The target was a DinB family protein from Fictibacillus.

Target sequence: MTIISEFRDSWLKHRVVLERLVQETESTHVRFKPWEGAMPLGELIVHIGSSGDMFLKTLLAGVFVSPAAPPEFETMNDVRSILQSYTEQTKQDFESLQPEHLEKEIDLFGYEASGRLWLENMRDHEIHHKGQLFVYVRMTGQENVPFFTLQPKRRQERS

Starting minibinder sequence: MYYTEEERIEAVERFLKNFKESIEKQKEKKSPKELRYAYLFAFRFAAGFFDNERLAKKALERLKK

This is the structural model for those sequences.
Amino acid sequence: MTIISEFRDSWLKHRVVLERLVQETESTHVRFKPWEGAMPLGELIVHIGSSGDMFLKTLLAGVFVSPAAPPEFETMNDVRSILQSYTEQTKQDFESLQPEHLEKEIDLFGYEASGRLWLENMRDHEIHHKGQLFVYVRMTGQENVPFFTLQPKRRQERS
Amino acid sequence: MYYTEEERIEAVERFLKNFKESIEKQKEKKSPKELRYAYLFAFRFAAGFFDNERLAKKALERLKK
Repeated sequence: MTIISEFRDSWLKHRVVLERLVQETESTHVRFKPWEGAMPLGELIVHIGSSGDMFLKTLLAGVFVSPAAPPEFETMNDVRSILQSYTEQTKQDFESLQPEHLEKEIDLFGYEASGRLWLENMRDHEIHHKGQLFVYVRMTGQENVPFFTLQPKRRQERS
Repeated sequence: MYYTEEERIEAVERFLKNFKESIEKQKEKKSPKELRYAYLFAFRFAAGFFDNERLAKKALERLKK
């Protein structure tokens, strides 16, 4: 069955771009906020990682798993490391997913839905915030950002 | 299809209430720091999920003890 691996790949293409954007964000902007009340840039990045972790842990458990507190951070390098750790953990959690996790009905936030729907919501939530992060980075004056999604691959000749 | 402001606040309030109740069922297993983060996460998630920080703040105010 490849449905889980197809979904993981669809999520990973966005996470790879997120990591590149975060790697390329200048270190002086970790506390940047586009307006009063907004999440600071570093907090937004950690929120994306933490949210993905909460969804995957919830699917594996078949019941709500409260989000774990992330490590504290001071610098953009700390944020980069925290996101990388979330990415590795989430990749491992995808390897543990089984078809029954996608079929199970889970009550989150007062909504009952299948694990598959919650997994789609995990990806959608990340894409939404990644879009916000592109705007944050542009507002700091940084002109270059990666492509929105996967970069074109070089193709080998096929039969 | 339009929702009134009250209907929108009620939807966000219901989301936050349910999220907080789910956190509280697990609170005996959590440090005060972990609980504070979980509540902050719930607010941030609601604000992002509904794409409306104003409504999330109003909903949170209505849930105050």

Nothing was measured in the laboratory; all structures and effects on binding were computed predictions.

## Mutant 1

Swapped into the starting design, K33R/F41S did not appreciably alter predicted binding. In binder helix 2, Arg33 kept the salt bridge to target Glu72 and added a hydrogen bond to the Pro70 backbone. Phe41 had packed against target His47, Ser50, Ser51, Met54 and Pro67, whereas Ser41 reached only Pro67. Binder Phe45 exchanged target Phe109 for Ser51 and Met54, perhaps compensating. Neither substitution was kept.

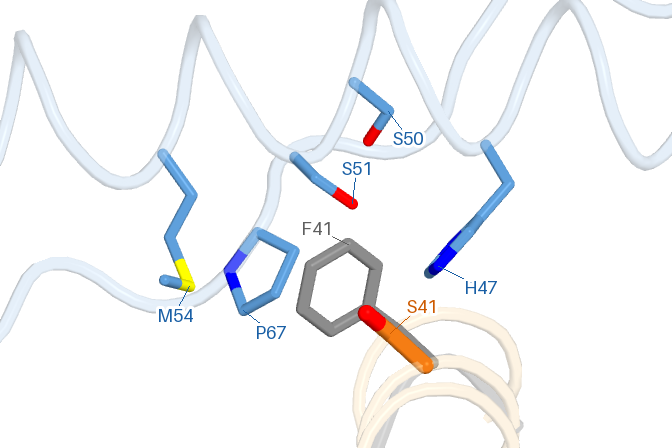
F41S beside target His47, Ser50, Met54 and Pro67, with the old side chain gray, the new one orange and target residues blue. Throughout, dashed lines are the polar contacts of just the one model drawn; some don't hold up in repeat predictions, and the text doesn't count them.

## Mutant 2

Y37W/D51S appeared inconsequential for predicted binding and was not retained. Binder Trp37 lost the tyrosine's hydrogen bond to target Ser50 but still covered the Ala68–Pro70 loop, suggesting that aromatic packing mattered more than that bond. In the binder loop after helix 2, Ser51 only grazed target His128, where Asp51 had rested.

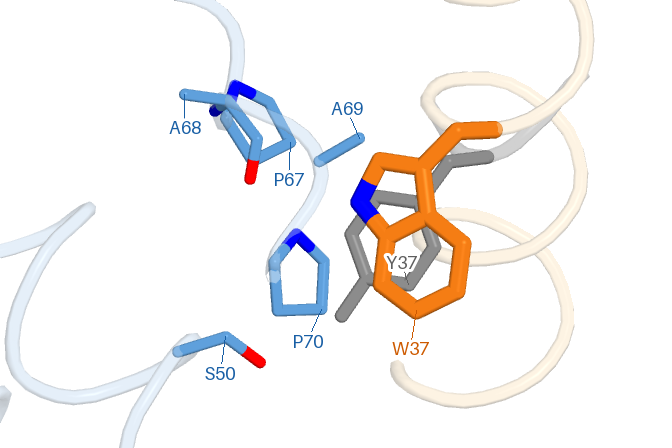
Y37W beside target Ser50 and Pro67–Pro70.

## Mutant 3

For S22K/D51N, the computed verdict was neutral. In binder helix 1, Lys22 preserved contact with target Phe64 and formed a salt bridge to Asp107, while Asn51 lost contact with target His128. Binder Asn18 gained a hydrogen bond to the target Gly110 backbone. These exchanges brought no net advantage, and the starting design remained.

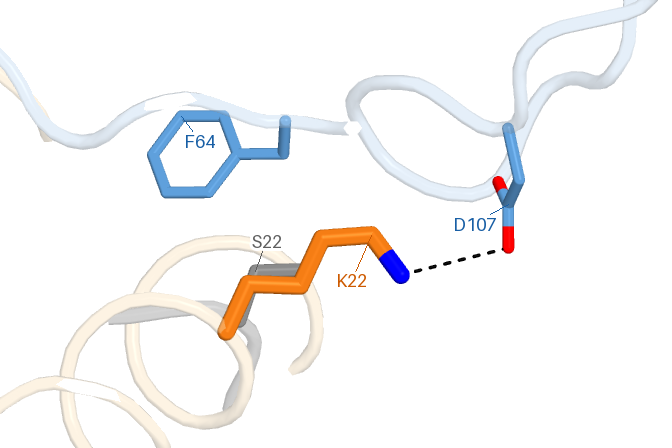
S22K beside target Phe64 and Asp107.

## Mutant 4

With R44I/G48T, predicted binding weakened relative to the best design so far. In binder helix 2, Ile44 contacted target Met39 and His47 but could not reproduce the arginine's salt bridge to Glu43. Unlike glycine, Thr48 packed against target His125, His128 and His129, hydrogen-bonding to the last. The lost charge pair may have outweighed these additions. Both substitutions were discarded.

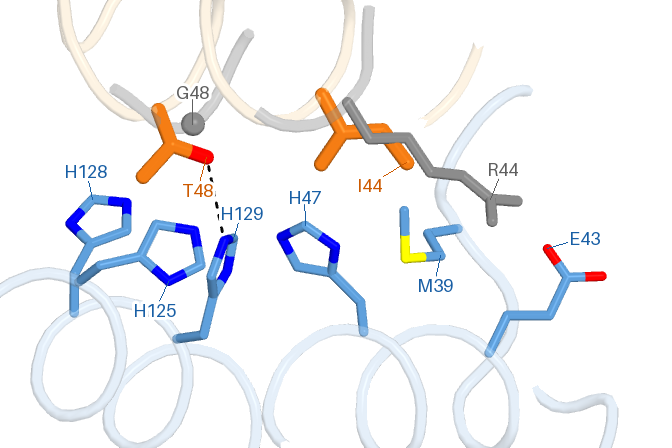
R44I/G48T beside target Met39, Glu43, His47, His125, His128 and His129.

## Mutant 5

Our calculations indicated that F19W/I23T disfavored complex formation, and it was dropped. Phe19 and Ile23 of binder helix 1 had both rested against target Phe64. Trp19 retained only target Phe109, and the smaller, polar Thr23 scarcely reached Phe64. Poorer burial of that ring probably explained the decline.

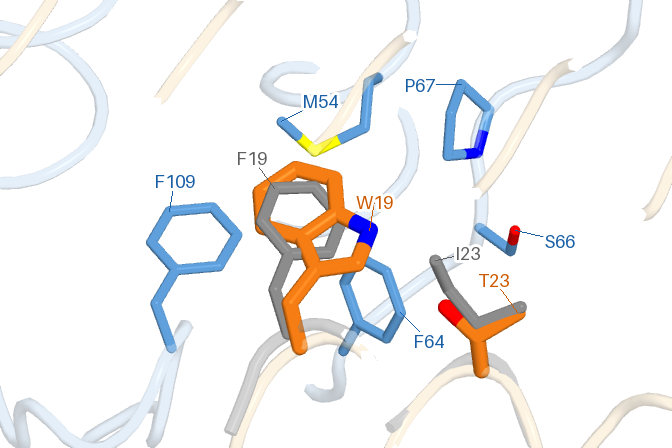
F19W/I23T beside target Met54, Phe64, Ser66, Pro67 and Phe109.

## Mutant 6

Introduced into the best design so far, N18Y/Q26Y severely impaired predicted binding and was rejected. In binder helix 1, Asn18 had hydrogen-bonded to the target backbone at Phe109, and Gln26 at Phe64 and Ser66. Bulky tyrosines may have fitted poorly in place of these amides, but the mutant could not be placed reliably on the target.

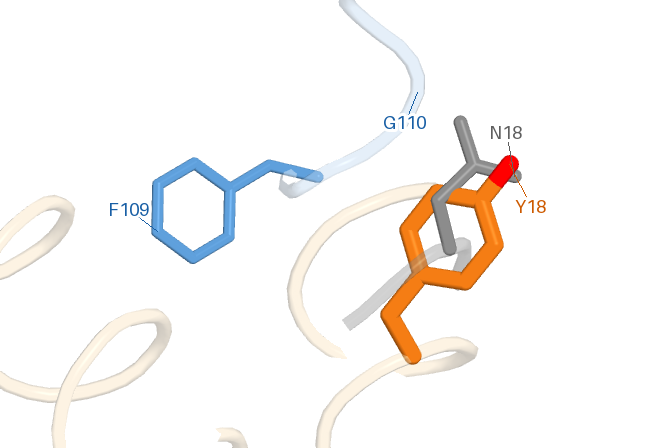
N18Y, laid onto the earlier design's pose, beside target Phe109 and Gly110.

## Mutant 7

F15R/A38T appeared highly detrimental to predicted binding and was not kept. Binder Phe15 had lain against target Phe109 and Tyr111, while Ala38 sat at the edge of target Ser66 and Pro67. No dependable complex emerged, so a charge among aromatic rings and crowding by threonine remained only possible explanations.

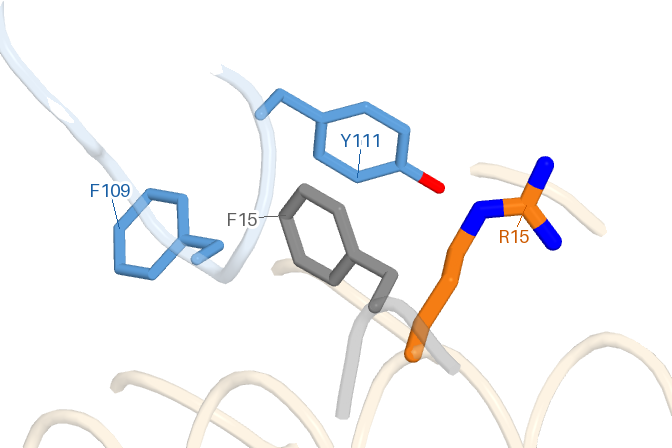
F15R beside target Phe109 and Tyr111.

## Mutant 8

The predicted result for F41L/F45L was neutral. Both binder phenylalanines had made broad contacts, including with target His47, yet Leu41 retained only target Pro67 and Leu45 only His125. Binder Arg44 shifted its packing from target Glu43 to His47. Neither ring therefore seemed essential, although the leucines were not adopted.

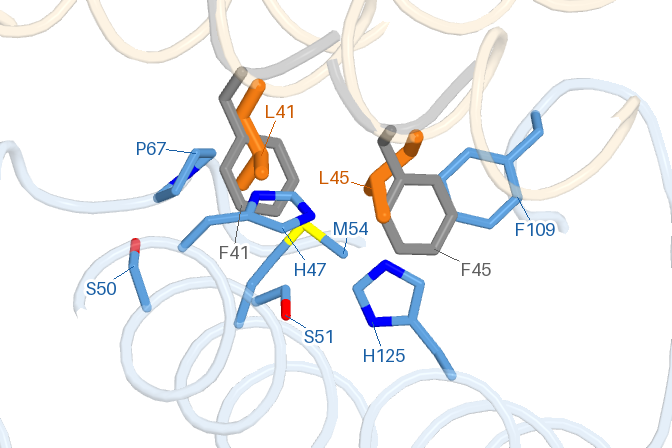
F41L/F45L beside target His47, Met54, Pro67, Phe109 and His125.

## Mutant 9

E34Y/F50H was predicted to bind more weakly than the best design so far and was set aside. Binder Glu34 had merely brushed target Ala69, whereas Tyr34 hydrogen-bonded to Ser66 and the Pro67 backbone. Binder Gln26 switched from the backbone of target Ser66 to its side chain. Binder position 50 made no stable target contact before or after, and the contacts did not clearly explain the loss.

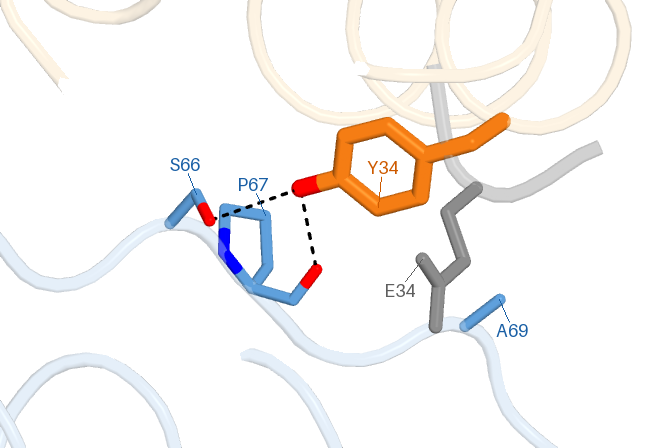
E34Y beside target Ser66, Pro67 and Ala69.

## Mutant 10

Our calculations indicated that E34S/D51N favored complex formation. Binder Ser34 hydrogen-bonded to the target Ala69 backbone, while Asn51 released target His128. Binder Lys30 gained a hydrogen bond to the target Ser66 backbone, and Lys33 packed against target Ala69. Because D51N had also appeared in a neutral mutant, the small serine plausibly helped by letting the binder approach this loop, though it was not tested alone. Both substitutions were carried forward.

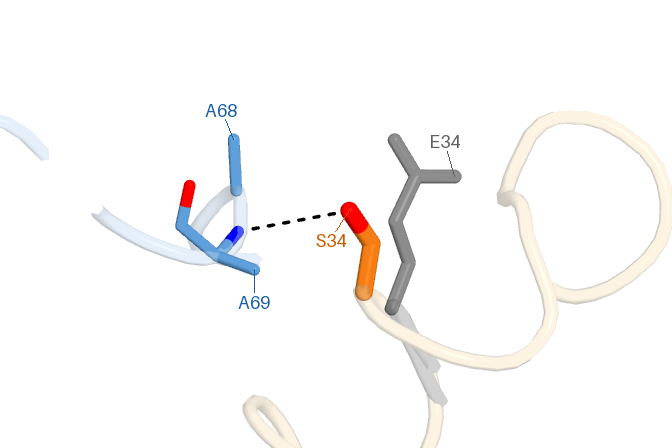
E34S beside target Ala68 and Ala69.

## Mutant 11

Added to the new best design, S22F/K30Q left predicted binding about the same. Binder Phe22 extended beyond target Phe64 to Asp107, Leu108 and Phe109, but Gln30 lost the lysine's hydrogen bond to target Ser66. Binder Asn18 and Phe45 also lost packing against target Gly110 and Phe109, respectively. Gains and losses may have cancelled, and neither substitution was kept.

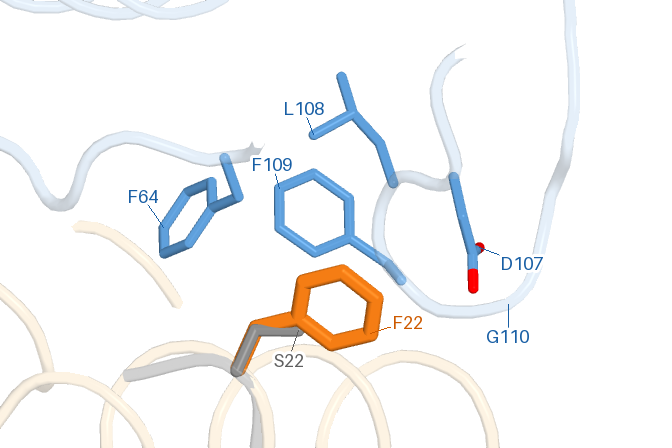
S22F beside target Phe64 and Asp107–Gly110.

## Mutant 12

F15Y/K33D appeared detrimental to modelled binding and was discarded. Binder Tyr15 maintained the contacts with target Phe109 and Tyr111. Asp33 lost the salt bridge to target Glu72 and most contact with Ala69. Charge reversal near a glutamate was a likely cause, although a cost from the tyrosine hydroxyl could not be excluded.

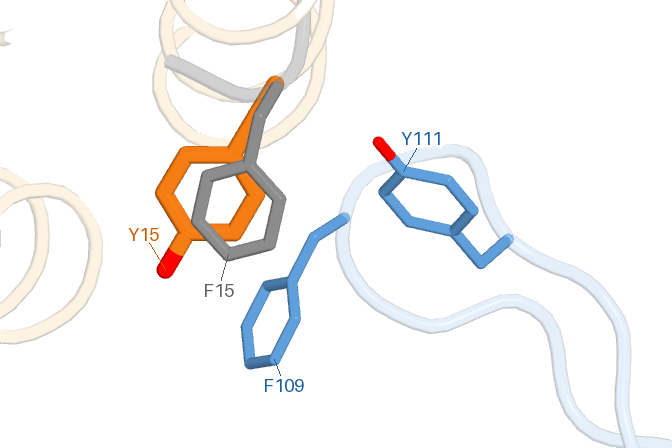
F15Y beside target Phe109 and Tyr111.

## Mutant 13

For F15W/Y37I, the computed verdict was a large loss, with no trustworthy binding arrangement. Binder Phe15 had contacted target Phe109 and Tyr111, and Tyr37 had spanned target Pro67–Pro70 while hydrogen-bonding to Ser50. Tryptophan may have been too large for the first site, or isoleucine too short for the second. The pair was rejected.

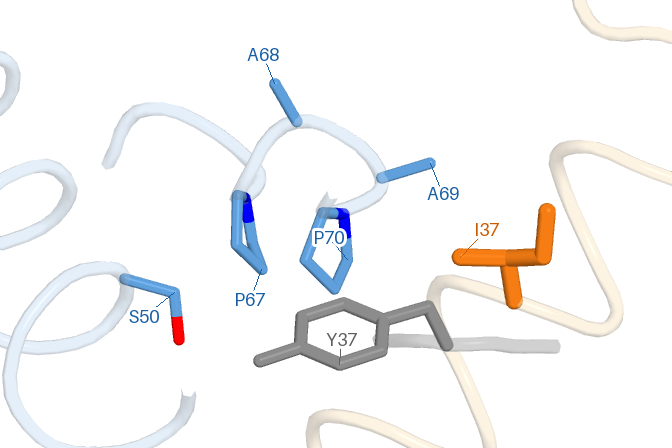
Y37I beside target Ser50 and Pro67–Pro70.

## Mutant 14

With F19W/K33I, predicted binding fell below that of the best design so far. Binder Ile33 lost the lysine's contacts with target Ala69 and Glu72. The binder shifted, and Trp19 stayed on target Phe64 but traded Phe109 for Ser66 and Pro67. Despite new contacts along helix 1, binder Phe15 left target Tyr111 and Ile23 left target Phe64. The shift and the missing salt bridge may both have contributed, and the mutant was dropped.

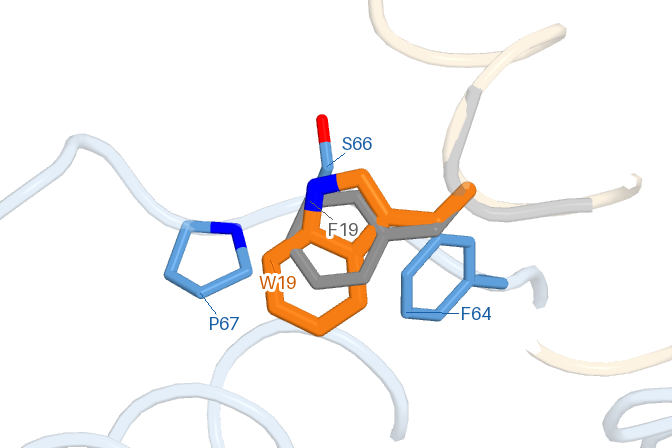
F19W, with the old binder laid onto the new pose, beside target Phe64, Ser66 and Pro67.

## Mutant 15

Our calculations indicated that F15Y/N51H strongly disfavored complex formation, and it was not retained. Binder Phe15 had packed against target Phe109 and Tyr111, whereas Asn51 had no persistent target partner. The mutant's placement was uncertain, and since Tyr15 had preserved its packing in mutant 12, the contacts left so large a loss unexplained.

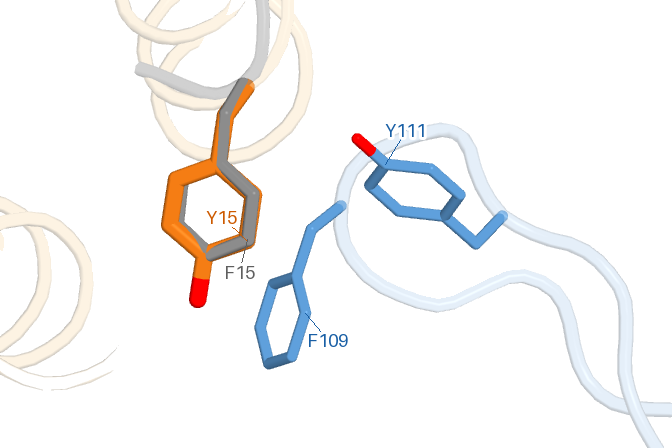
F15Y, laid onto the earlier design's pose, beside target Phe109 and Tyr111.

## Mutant 16

Swapped into the best design so far, K30L/F45M boosted predicted binding. Leu30, in the loop between binder helices 1 and 2, stayed against target Ser66 without the lysine's hydrogen bond. Binder Met45 retained target Phe55 and His125 and exchanged Phe109 for His47. Flexible methionine may have fitted better among these helical residues, but neither substitution was isolated. Both were carried forward.

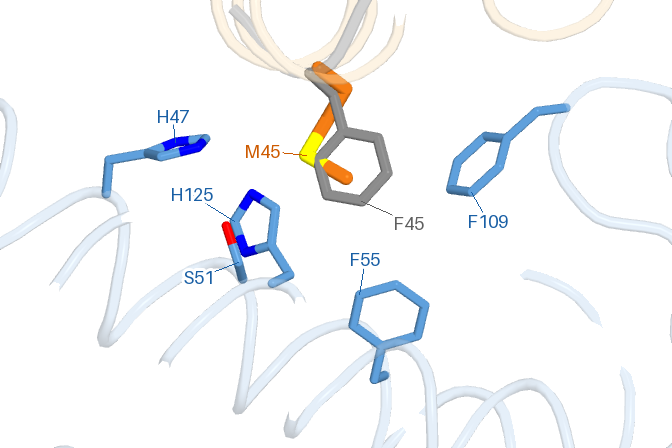
F45M beside target His47, Ser51, Phe55, Phe109 and His125.

## Mutant 17

R14F/N18H appeared beneficial to predicted binding. In binder helix 1, Arg14 had made no lasting target contact, whereas Phe14 lay against target Gly110 and Tyr111. His18 preserved the asparagine's packing against target Phe109 and Gly110. Binder Asn51 gained a hydrogen bond to target Gln132 and Glu53 reached target Gly37, while Ser34 lost its bond to target Ala69. Wider aromatic coverage plausibly helped, and both substitutions were kept.

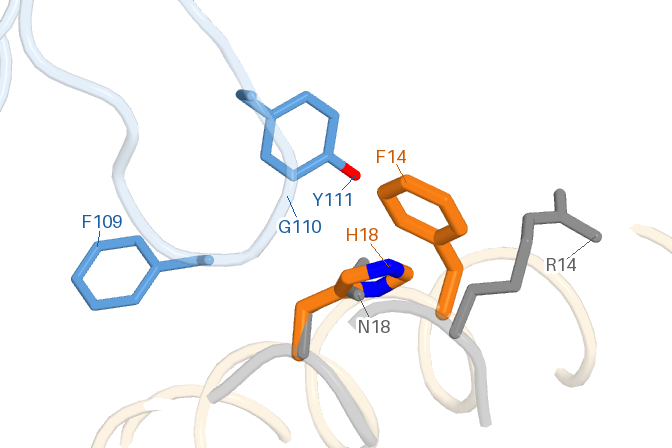
R14F/N18H beside target Phe109, Gly110 and Tyr111.

## Final design and target preferences

The best design overall carried R14F/N18H/K30L/E34S/F45M/D51N. Its predicted binding was far better than that of the starting design, and its interface was modelled with confidence.

Final sequence: MYYTEEERIEAVEFFLKHFKESIEKQKEKLSPKSLRYAYLFAFRMAAGFFNNERLAKKALERLKK

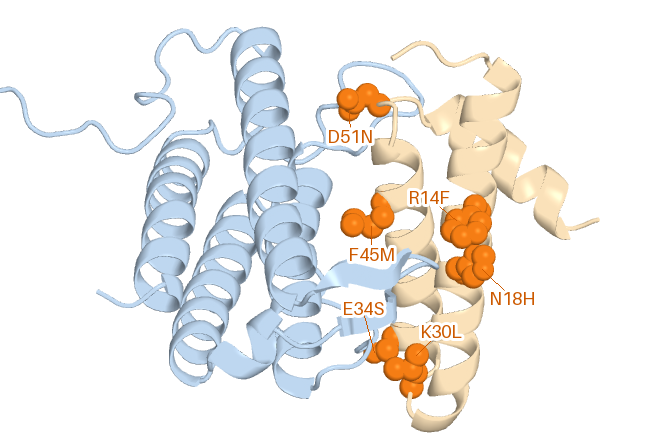
The final complex, with the target pale blue, the binder pale orange and side chains that differ from the start as orange spheres.

Because substitutions came in pairs, preferences at single positions remained inferences. On binder helix 1, the predictions favored phenylalanines at 14, 15 and 19 and isoleucine at 23, covering target Phe64 and Phe109–Tyr111. Histidine suited position 18, and Gln26 supplied hydrogen bonds to the target backbone.

Along the target's Ser66–Glu72 loop, they favored binder Leu30, a positive charge at 33, a small polar residue at 34 and an aromatic ring at 37. Against the target helices, they favored binder Arg44, paired with target Glu43, and methionine at 45, while position 41 tolerated smaller side chains.

The predictions argued against removing either salt bridge, replacing binder Phe15, enlarging Phe19 to tryptophan, or placing tyrosines at both 18 and 26. Additional contacts alone did not reliably improve predicted binding.